# Mutating an antibody Fv against prefoldin subunit 6

Our target is prefoldin subunit 6 from Sar: MPIEKEGPKERLDKGLEQFKGMQEGLQKAYESRMGLISQQQETDMVKDEFDTLEDGAIVYKLVGPVMVKQNPDDAKDNVNKRLEYIKGELERANKMIAGEEQELEAKQKELIKLQQVVQAAEEA

Our starting Fv, numbered sequentially along each chain: VH: QVQLVQSGAEVKKPGASVKVSCKASGYTFTDYNMNWVRQAPRQGLEWMGMIIPKSGDTRYAQKFKDRVTMTRDTSTSTVYMELSSLRSEDTAVYYCAREYGLGGFIPGLAYWGQGTLVTVSS VL: DIVMTQTPLSLSVTPGQPASISCRSSESLSRYGLKDNLYWYLHKPGQPPQLLIYLVSKRFSGVPDRFSGSGSGTDFTLKISRVEAEDVGVYYCMQGFKDPYTFGGGTKVEIK

Here is the predicted structure of the unmutated complex.
Amino acid sequence: MPIEKEGPKERLDKGLEQFKGMQEGLQKAYESRMGLISQQQETDMVKDEFDTLEDGAIVYKLVGPVMVKQNPDDAKDNVNKRLEYIKGELERANKMIAGEEQELEAKQKELIKLQQVVQAAEEA
Amino acid sequence: QVQLVQSGAEVKKPGASVKVSCKASGYTFTDYNMNWVRQAPRQGLEWMGMIIPKSGDTRYAQKFKDRVTMTRDTSTSTVYMELSSLRSEDTAVYYCAREYGLGGFIPGLAYWGQGTLVTVSS
Amino acid sequence: DIVMTQTPLSLSVTPGQPASISCRSSESLSRYGLKDNLYWYLHKPGQPPQLLIYLVSKRFSGVPDRFSGSGSGTDFTLKISRVEAEDVGVYYCMQGFKDPYTFGGGTKVEIK
Repeated sequence: MPIEKEGPKERLDKGLEQFKGMQEGLQKAYESRMGLISQQQETDMVKDEFDTLEDGAIVYKLVGPVMVKQNPDDAKDNVNKRLEYIKGELERANKMIAGEEQELEAKQKELIKLQQVVQAAEEA
Repeated sequence: QVQLVQSGAEVKKPGASVKVSCKASGYTFTDYNMNWVRQAPRQGLEWMGMIIPKSGDTRYAQKFKDRVTMTRDTSTSTVYMELSSLRSEDTAVYYCAREYGLGGFIPGLAYWGQGTLVTVSS
Repeated sequence: DIVMTQTPLSLSVTPGQPASISCRSSESLSRYGLKDNLYWYLHKPGQPPQLLIYLVSKRFSGVPDRFSGSGSGTDFTLKISRVEAEDVGVYYCMQGFKDPYTFGGGTKVEIK
């Protein structure tokens, strides 16, 4: 059906709606990544505290040396595993964001061309 | 072709108000945001604010928020900028300028009016 | 407010020679991962300003290809590959990233 094609103005309006949705999605992705960065910073601080405890002679004075050694080692291992997990999540988020940014840029270029067509028709 | 035609020069006393008009033609008036920019003598360009002609919604630079009112008349494709409580520092050329487009996503000022000189002297 | 700093303040160029104007913003102009909201205008004597470059590097309709824009983040450049007499005027960069939109202080280009 040849009349099923939308005019350039209608295509522009629809494209602007899609563009807005893509921007909102990308904004949510940035916010999610920010949450991961905050988790990484907090977990790094916890790791630094455990590294200090491993040097601390005070921990050996207060609790039997065997119990303190076991607890800090296990806790440090869990913190390191969490840091590895967060790093993997950040790598995935960065890759997804880069792809979405490229798609958004391609869409913007499409819409600029379409607006030029619409404006040329209005000037005719 | 896009054209923006502004009202003529004005001379005002301190404390008065001025209302500058900008008539648009050559495009669908309600599809593009309209901005106002001024340039005082020997100074650079200063953005004052903008109006969304479809809704009448406005955004003003904080510096002008208490003194500026931007309106539009869709039946005549005209925007207005009114600046009140004028001071000598408000002496400037005032321009209307239409955004490039995409509903504000590309706010670059693609088309400019000829400018309106407003002189405020005591 | 985002401060836009242009250098140089003025530029005297032999006809046919290149010119380069720098614009630096106080904040990154990257929004949503798109091309930065950075624009270049030419204000010729006796005329309103005219748009030369939008979105950092795109030439507006009718702008000769001797004008080019580049940059990202906070650092942007307008280049004129061969300056002509008609290029005389004051050049402004503008950020459209957030309110209020702000211009650089201007760069006067003249022929020597």

All the structures and binding effects here are computed, and none has been measured.

## 1. VL Leu34→Gly

We begin in CDR-L1 with VL Leu34→Gly, which is predicted to be deleterious. The leucine rests against target Leu104 and Glu105; with glycine, the complex has no reliable pose. Removing the side chain probably costs hydrophobic packing and loosens the loop, so we keep leucine.

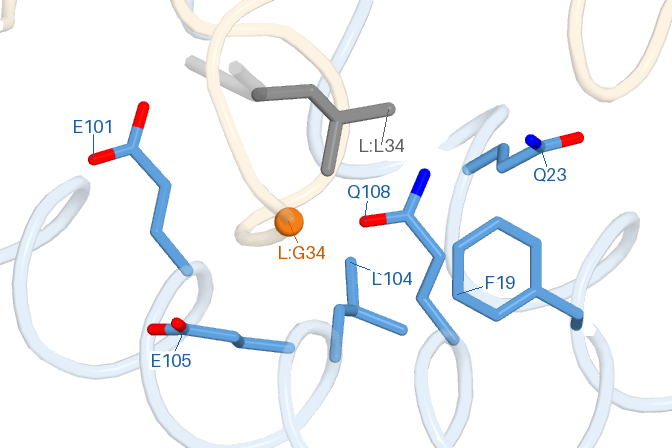
VL Leu34→Gly near target Leu104 and Glu105, with the old side chain gray, the new one orange and target residues blue. Dashes in these pictures mark polar contacts in a single prediction; the discussion ignores those that don't recur across predictions.

## 2. VH Leu102→Asn

With VH Leu102→Asn in CDR-H3, predicted affinity decreases. Leucine contacts target Leu16, Leu111 and Gln115, and makes a backbone hydrogen bond to that glutamine. The mutant cannot be placed with confidence. Asparagine is similar in size, but its amide presumably suits these nonpolar neighbours poorly. Leucine stays.

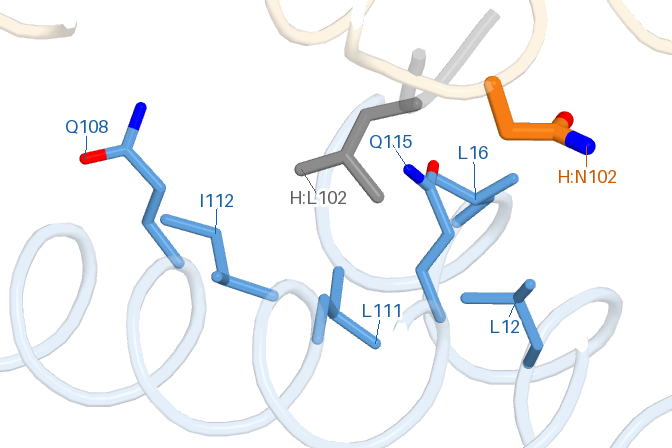
VH Leu102→Asn, overlaid on the parent pose near target Leu16, Leu111 and Gln115.

## 3. VL Gly33→Tyr

Back in CDR-L1, VL Gly33→Tyr is predicted to be deleterious. Glycine makes a backbone hydrogen bond to target Tyr30, whereas the mutant's binding mode is uncertain. A bulky ring may crowd the site or distort the loop, and we retain glycine.

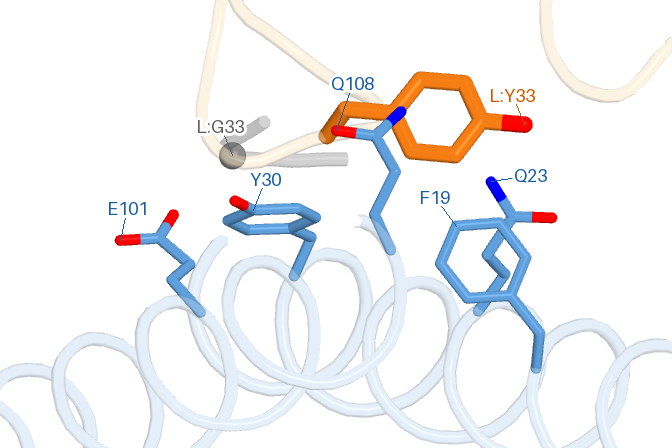
VL Gly33→Tyr, overlaid on the parent pose near target Gln23 and Tyr30.

## 4. VH Tyr100→Phe

Now take VH Tyr100→Phe in CDR-H3: predicted affinity decreases. Tyrosine has a backbone hydrogen bond to target Gln115, and phenylalanine yields no dependable pose. That bond should not need the hydroxyl, so the contacts don't explain this result. The parent sequence stands.

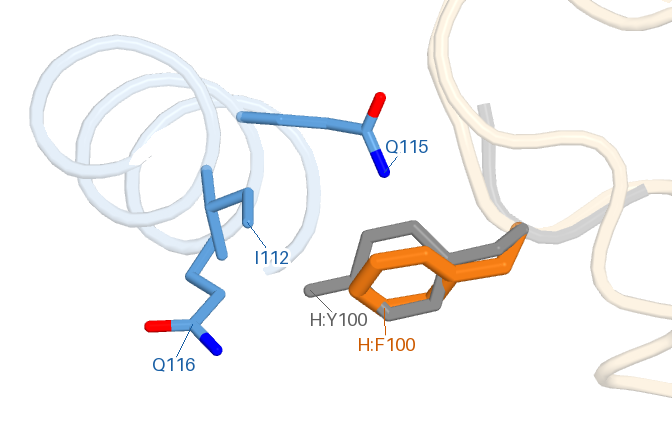
VH Tyr100→Phe, overlaid on the parent pose near target Ile112, Gln115 and Gln116.

## 5. VL Leu55→Gln

In CDR-L2, VL Leu55→Gln is predicted to be beneficial. Leucine only grazes target Gln108 and Ile112, while glutamine hydrogen-bonds to Gln108, an amide pairing that plausibly helps in this pose.

Other contacts move too. VH Val2 gains packing with target Gln119 and a backbone hydrogen bond to Glu123, VH Phe105 trades target Lys20 for Gln108, and VH Leu102 stops packing against target Gln115. The mutation joins the parent sequence.

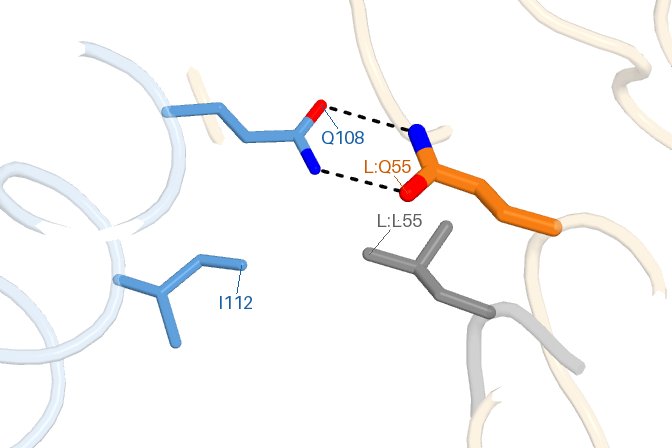
VL Leu55→Gln beside target Gln108 and Ile112.

## 6. VL Tyr32→Met

Predicted affinity hardly changes with VL Tyr32→Met in CDR-L1. Tyrosine just brushes target Gln27, and methionine lies against both Gln27 and Tyr30. The flexible chain finds more contact but no clear advantage, so tyrosine remains.

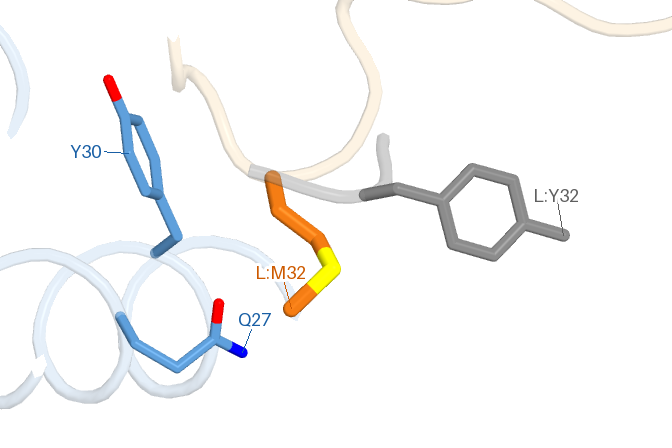
VL Tyr32→Met beside target Gln27 and Tyr30.

## 7. VH Thr28→Ser

Over in CDR-H1, VH Thr28→Ser is predicted to be neutral. Serine keeps the backbone hydrogen bond to target Glu122 but loses the side-chain one. Meanwhile, VH Gln1 gains a backbone hydrogen bond to target Glu123, which may compensate. We keep threonine.

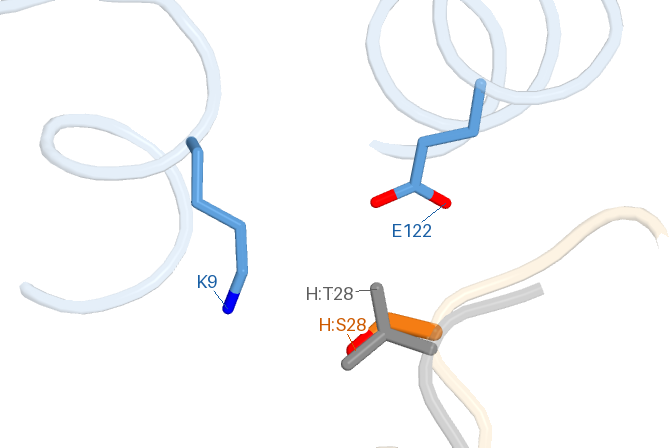
VH Thr28→Ser with target Lys9 and Glu122.

## 8. VL Tyr32→Gln

What about VL Tyr32→Gln? It is predicted to be neutral. In place of tyrosine's glancing contact with target Gln27, glutamine packs against target Tyr30 and forms a backbone hydrogen bond to it. This position seems tolerant, and the parent sequence is unchanged.

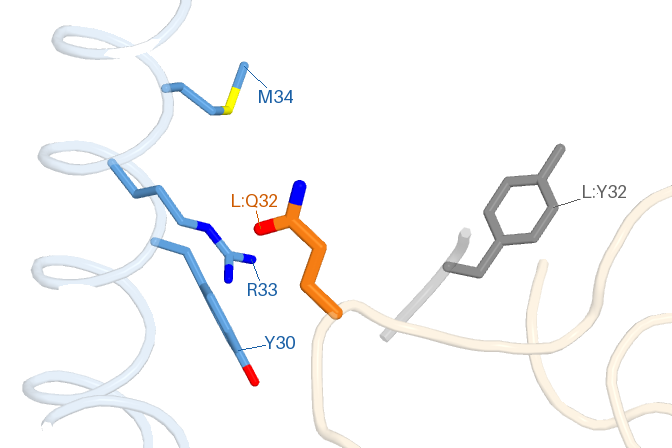
VL Tyr32→Gln near target Tyr30, Arg33 and Met34, with the old binder overlaid on the new pose.

## 9. VH Gly103→Tyr

With VH Gly103→Tyr in CDR-H3, predicted affinity increases. Glycine scarcely reaches target Leu16; tyrosine leans on target Asp13, and the pose shifts.

Notice what happens around target Glu122. VH Tyr32 now packs against it and hydrogen-bonds to it, and VH Arg98 adds a salt bridge. In exchange, VH Thr28 loses its backbone bond there, and VH Val2 lets go of target Gln119 and Glu123. The gain may owe as much to this rearrangement as to the ring's own contact. We carry the mutation forward.

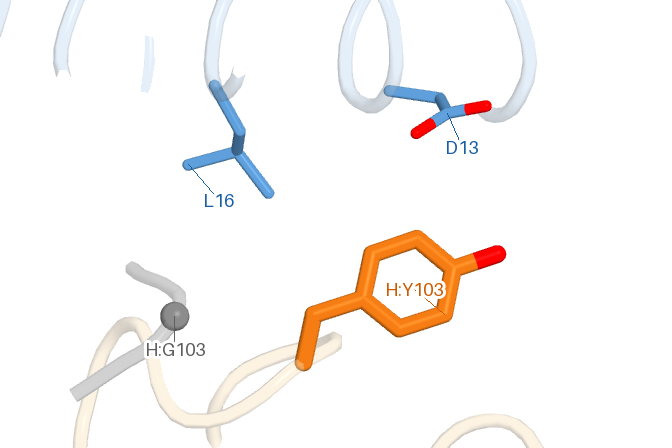
VH Gly103→Tyr beside target Asp13 and Leu16.

## 10. VH Leu102→Ile

Next comes VH Leu102→Ile, and predicted affinity decreases sharply. Leucine now sits against target Lys9 and Leu12, still with its backbone bond to Gln115. Isoleucine gives no trustworthy pose. Both are hydrophobic, so shape is the likely issue: isoleucine branches closer to the backbone. Together with asparagine, this suggests that both shape and nonpolar character matter. We keep leucine.

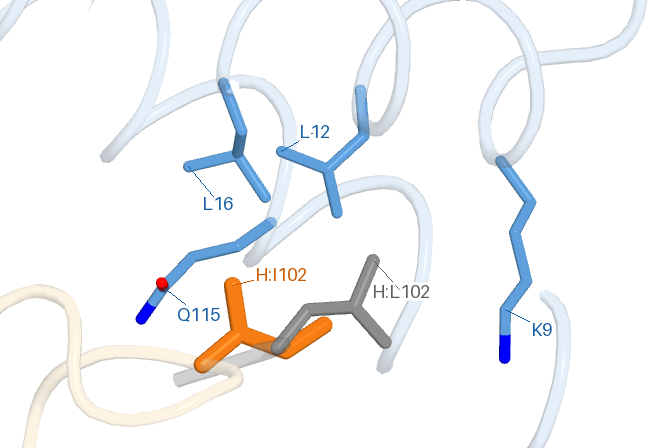
VH Leu102→Ile among target Lys9, Leu12, Leu16 and Gln115.

## 11. VL Tyr54→Asn

The framework mutation VL Tyr54→Asn is predicted to be strongly deleterious. Tyrosine hydrogen-bonds to target Gln116, and with asparagine the docking becomes uncertain. The small amide probably cannot fill the space that the ring occupies. Tyrosine stays.

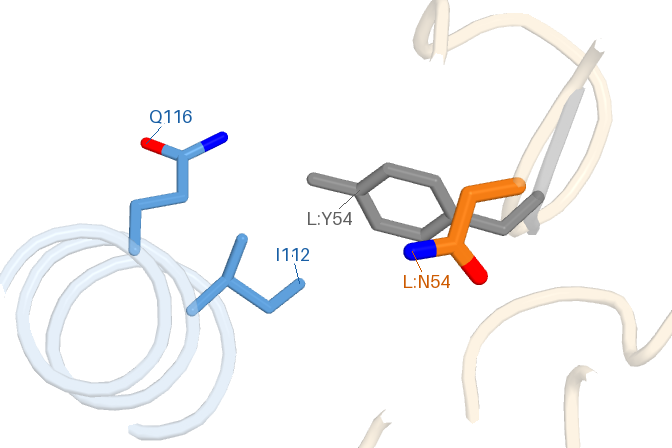
VL Tyr54→Asn, overlaid on the parent pose near target Ile112 and Gln116.

## 12. VL Lys58→Tyr

Nearby in CDR-L2, VL Lys58→Tyr is predicted to be beneficial. Both residues contact target Ile112, but an aromatic face plausibly covers that hydrophobic side chain better than a flexible, charged lysine does. VH Phe105 also gains packing with target Leu12, and VL Phe60 with target Gln119. This tyrosine enters the parent sequence.

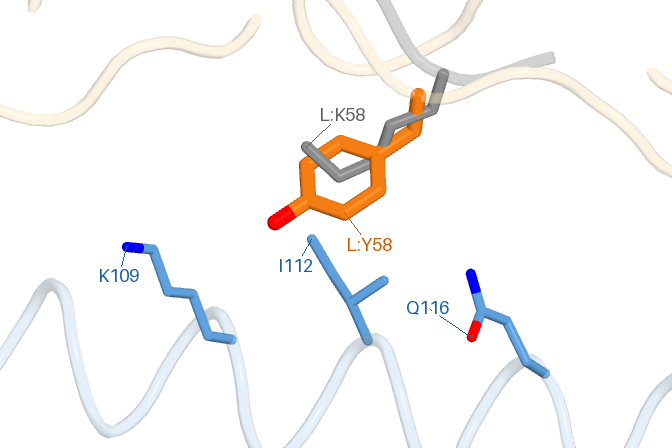
VL Lys58→Tyr with target Lys109, Ile112 and Gln116.

## 13. VL Tyr32→Met

On the updated parent sequence, VL Tyr32→Met is again predicted to be neutral. By now tyrosine nestles among target Gln23, Leu26, Gln27, Tyr30 and Leu104, and hydrogen-bonds to Gln27. Methionine preserves that packing without the bond, suggesting that the bond adds little. We leave tyrosine in place.

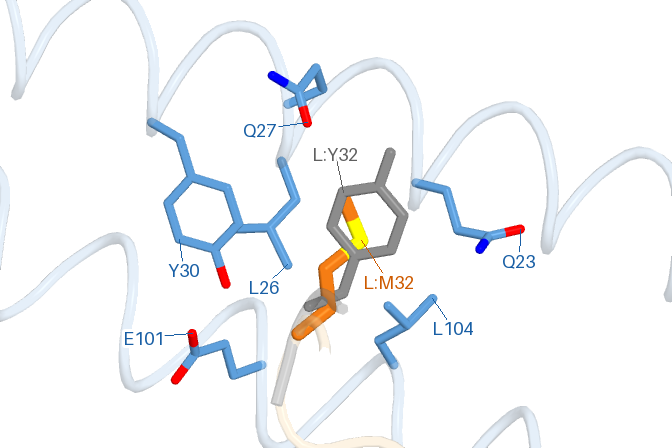
VL Tyr32→Met among target Gln23, Leu26, Gln27, Tyr30 and Leu104.

## 14. VL Tyr32→Phe

VL Tyr32→Phe leaves predicted affinity about level. The ring keeps the same packing partners and loses the hydrogen bond to target Gln27. Elsewhere, VH Tyr27 comes against target Glu122, and VL Tyr54 against target Ile112. The hydroxyl looks dispensable, but the mutation is not retained.

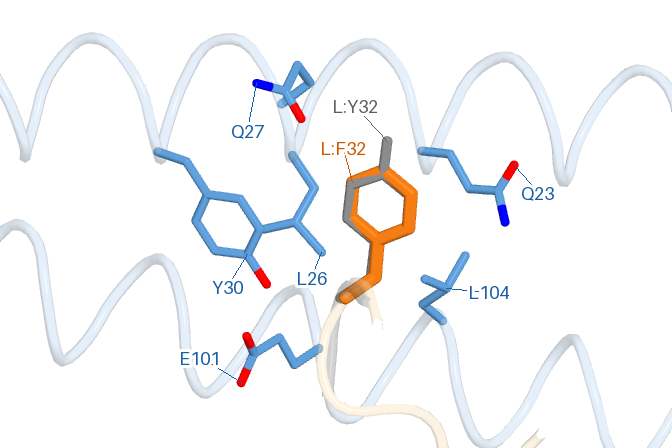
VL Tyr32→Phe among target Gln23, Leu26, Gln27, Tyr30 and Leu104.

## 15. VL Tyr54→His

Returning to the framework, VL Tyr54→His is predicted to be neutral. The hydrogen bond to target Gln116 gives way to packing against Ile112. Recall asparagine in step 11: the comparison suggests that a ring matters more here than that particular bond. The parent sequence keeps tyrosine.

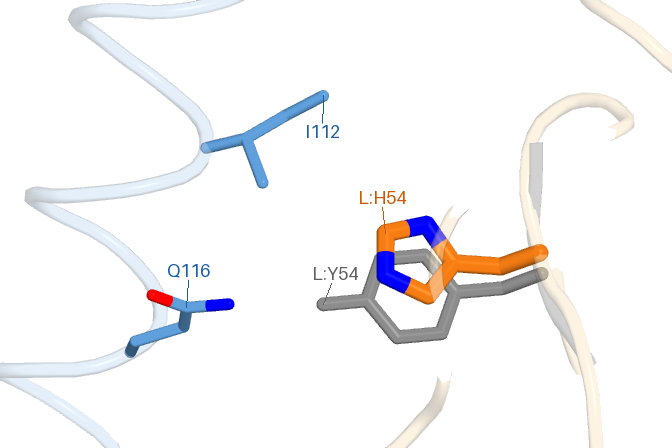
VL Tyr54→His beside target Ile112 and Gln116.

## 16. VH Tyr100→Phe

We revisit VH Tyr100→Phe, and predicted affinity is essentially unchanged. Phenylalanine keeps the backbone bond to target Gln115 and the packing with Gln115 and Gln119, but loses the hydrogen bond to Gln119. VH Leu102 gains contact with target Asp13 and Leu16.

This mutation is predicted to be deleterious in step 4, so context matters. Perhaps the better-packed ring now manages without its hydroxyl. Tyrosine nevertheless stays.

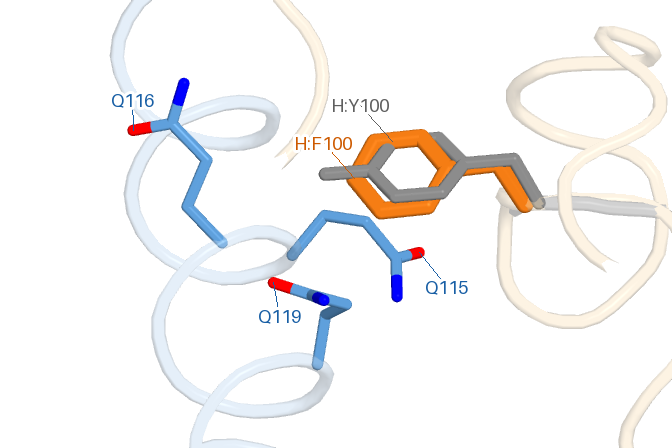
VH Tyr100→Phe beside target Gln115, Gln116 and Gln119.

## 17. VL Gln55→Val

In CDR-L2, VL Gln55→Val is predicted to be neutral. Glutamine no longer makes its hydrogen bond from step 5 and merely skims target Gln108 and Ile112; valine skims only Ile112. This position appears to matter less in the rearranged interface. We keep glutamine.

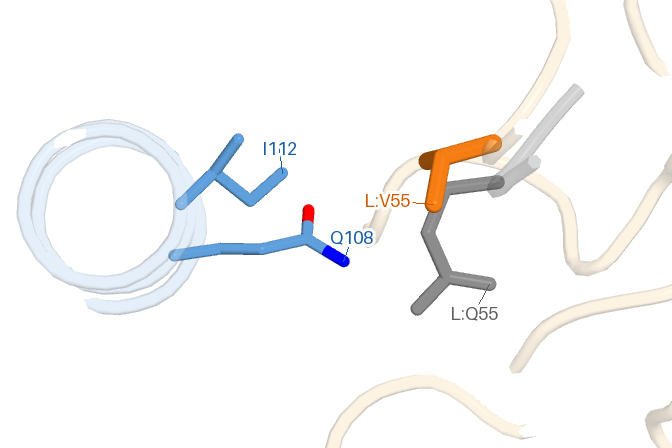
VL Gln55→Val beside target Gln108 and Ile112.

## What this target wants from a binder

Our best design combines VH Gly103→Tyr, VL Leu55→Gln and VL Lys58→Tyr. Its predicted affinity is far higher than at the start, and confidence in the modelled interface is moderate.

Here is its sequence: VH: QVQLVQSGAEVKKPGASVKVSCKASGYTFTDYNMNWVRQAPRQGLEWMGMIIPKSGDTRYAQKFKDRVTMTRDTSTSTVYMELSSLRSEDTAVYYCAREYGLYGFIPGLAYWGQGTLVTVSS VL: DIVMTQTPLSLSVTPGQPASISCRSSESLSRYGLKDNLYWYLHKPGQPPQLLIYQVSYRFSGVPDRFSGSGSGTDFTLKISRVEAEDVGVYYCMQGFKDPYTFGGGTKVEIK

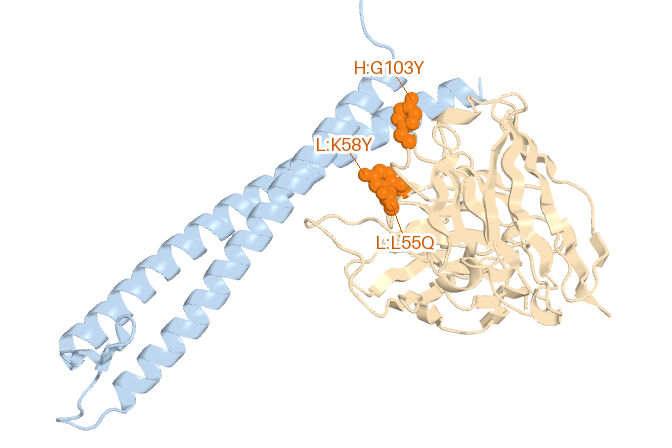
The whole final complex, with the target pale blue, the binder pale orange and side chains that differ from the start as orange spheres.

The predictions favor covering the target's helical, hydrophobic surface with leucines and aromatic rings. In CDR-H3, that means leucine at VH 102 against target Lys9 and Leu12, tyrosine at VH 103 against Asp13, and a ring at VH 100, most safely tyrosine, against Gln115 and Gln119. VH Phe105, never mutated here, spans target Leu12, Leu16, Phe19, Leu111 and Ile112.

In VL, they favor Leu34 against target Phe19 and Leu104, glycine at 33, a ring at 54, and tyrosine at 58 over target Ile112. VL 32 tolerates every replacement tried, and VL 55 accepts valine in the final context.

Complementary charges flank this packing: VH Asp31 pairs with target Lys9, and VH Arg98 with target Glu122, though no step tests either directly.

The predictions argue against removing the side chain at VL 34, adding bulk at VL 33, replacing the VL 54 ring with a small amide, or making VH 102 polar or β-branched. They also favor rechecking a position whenever the pose moves, since the same mutation can fare differently on a new parent sequence.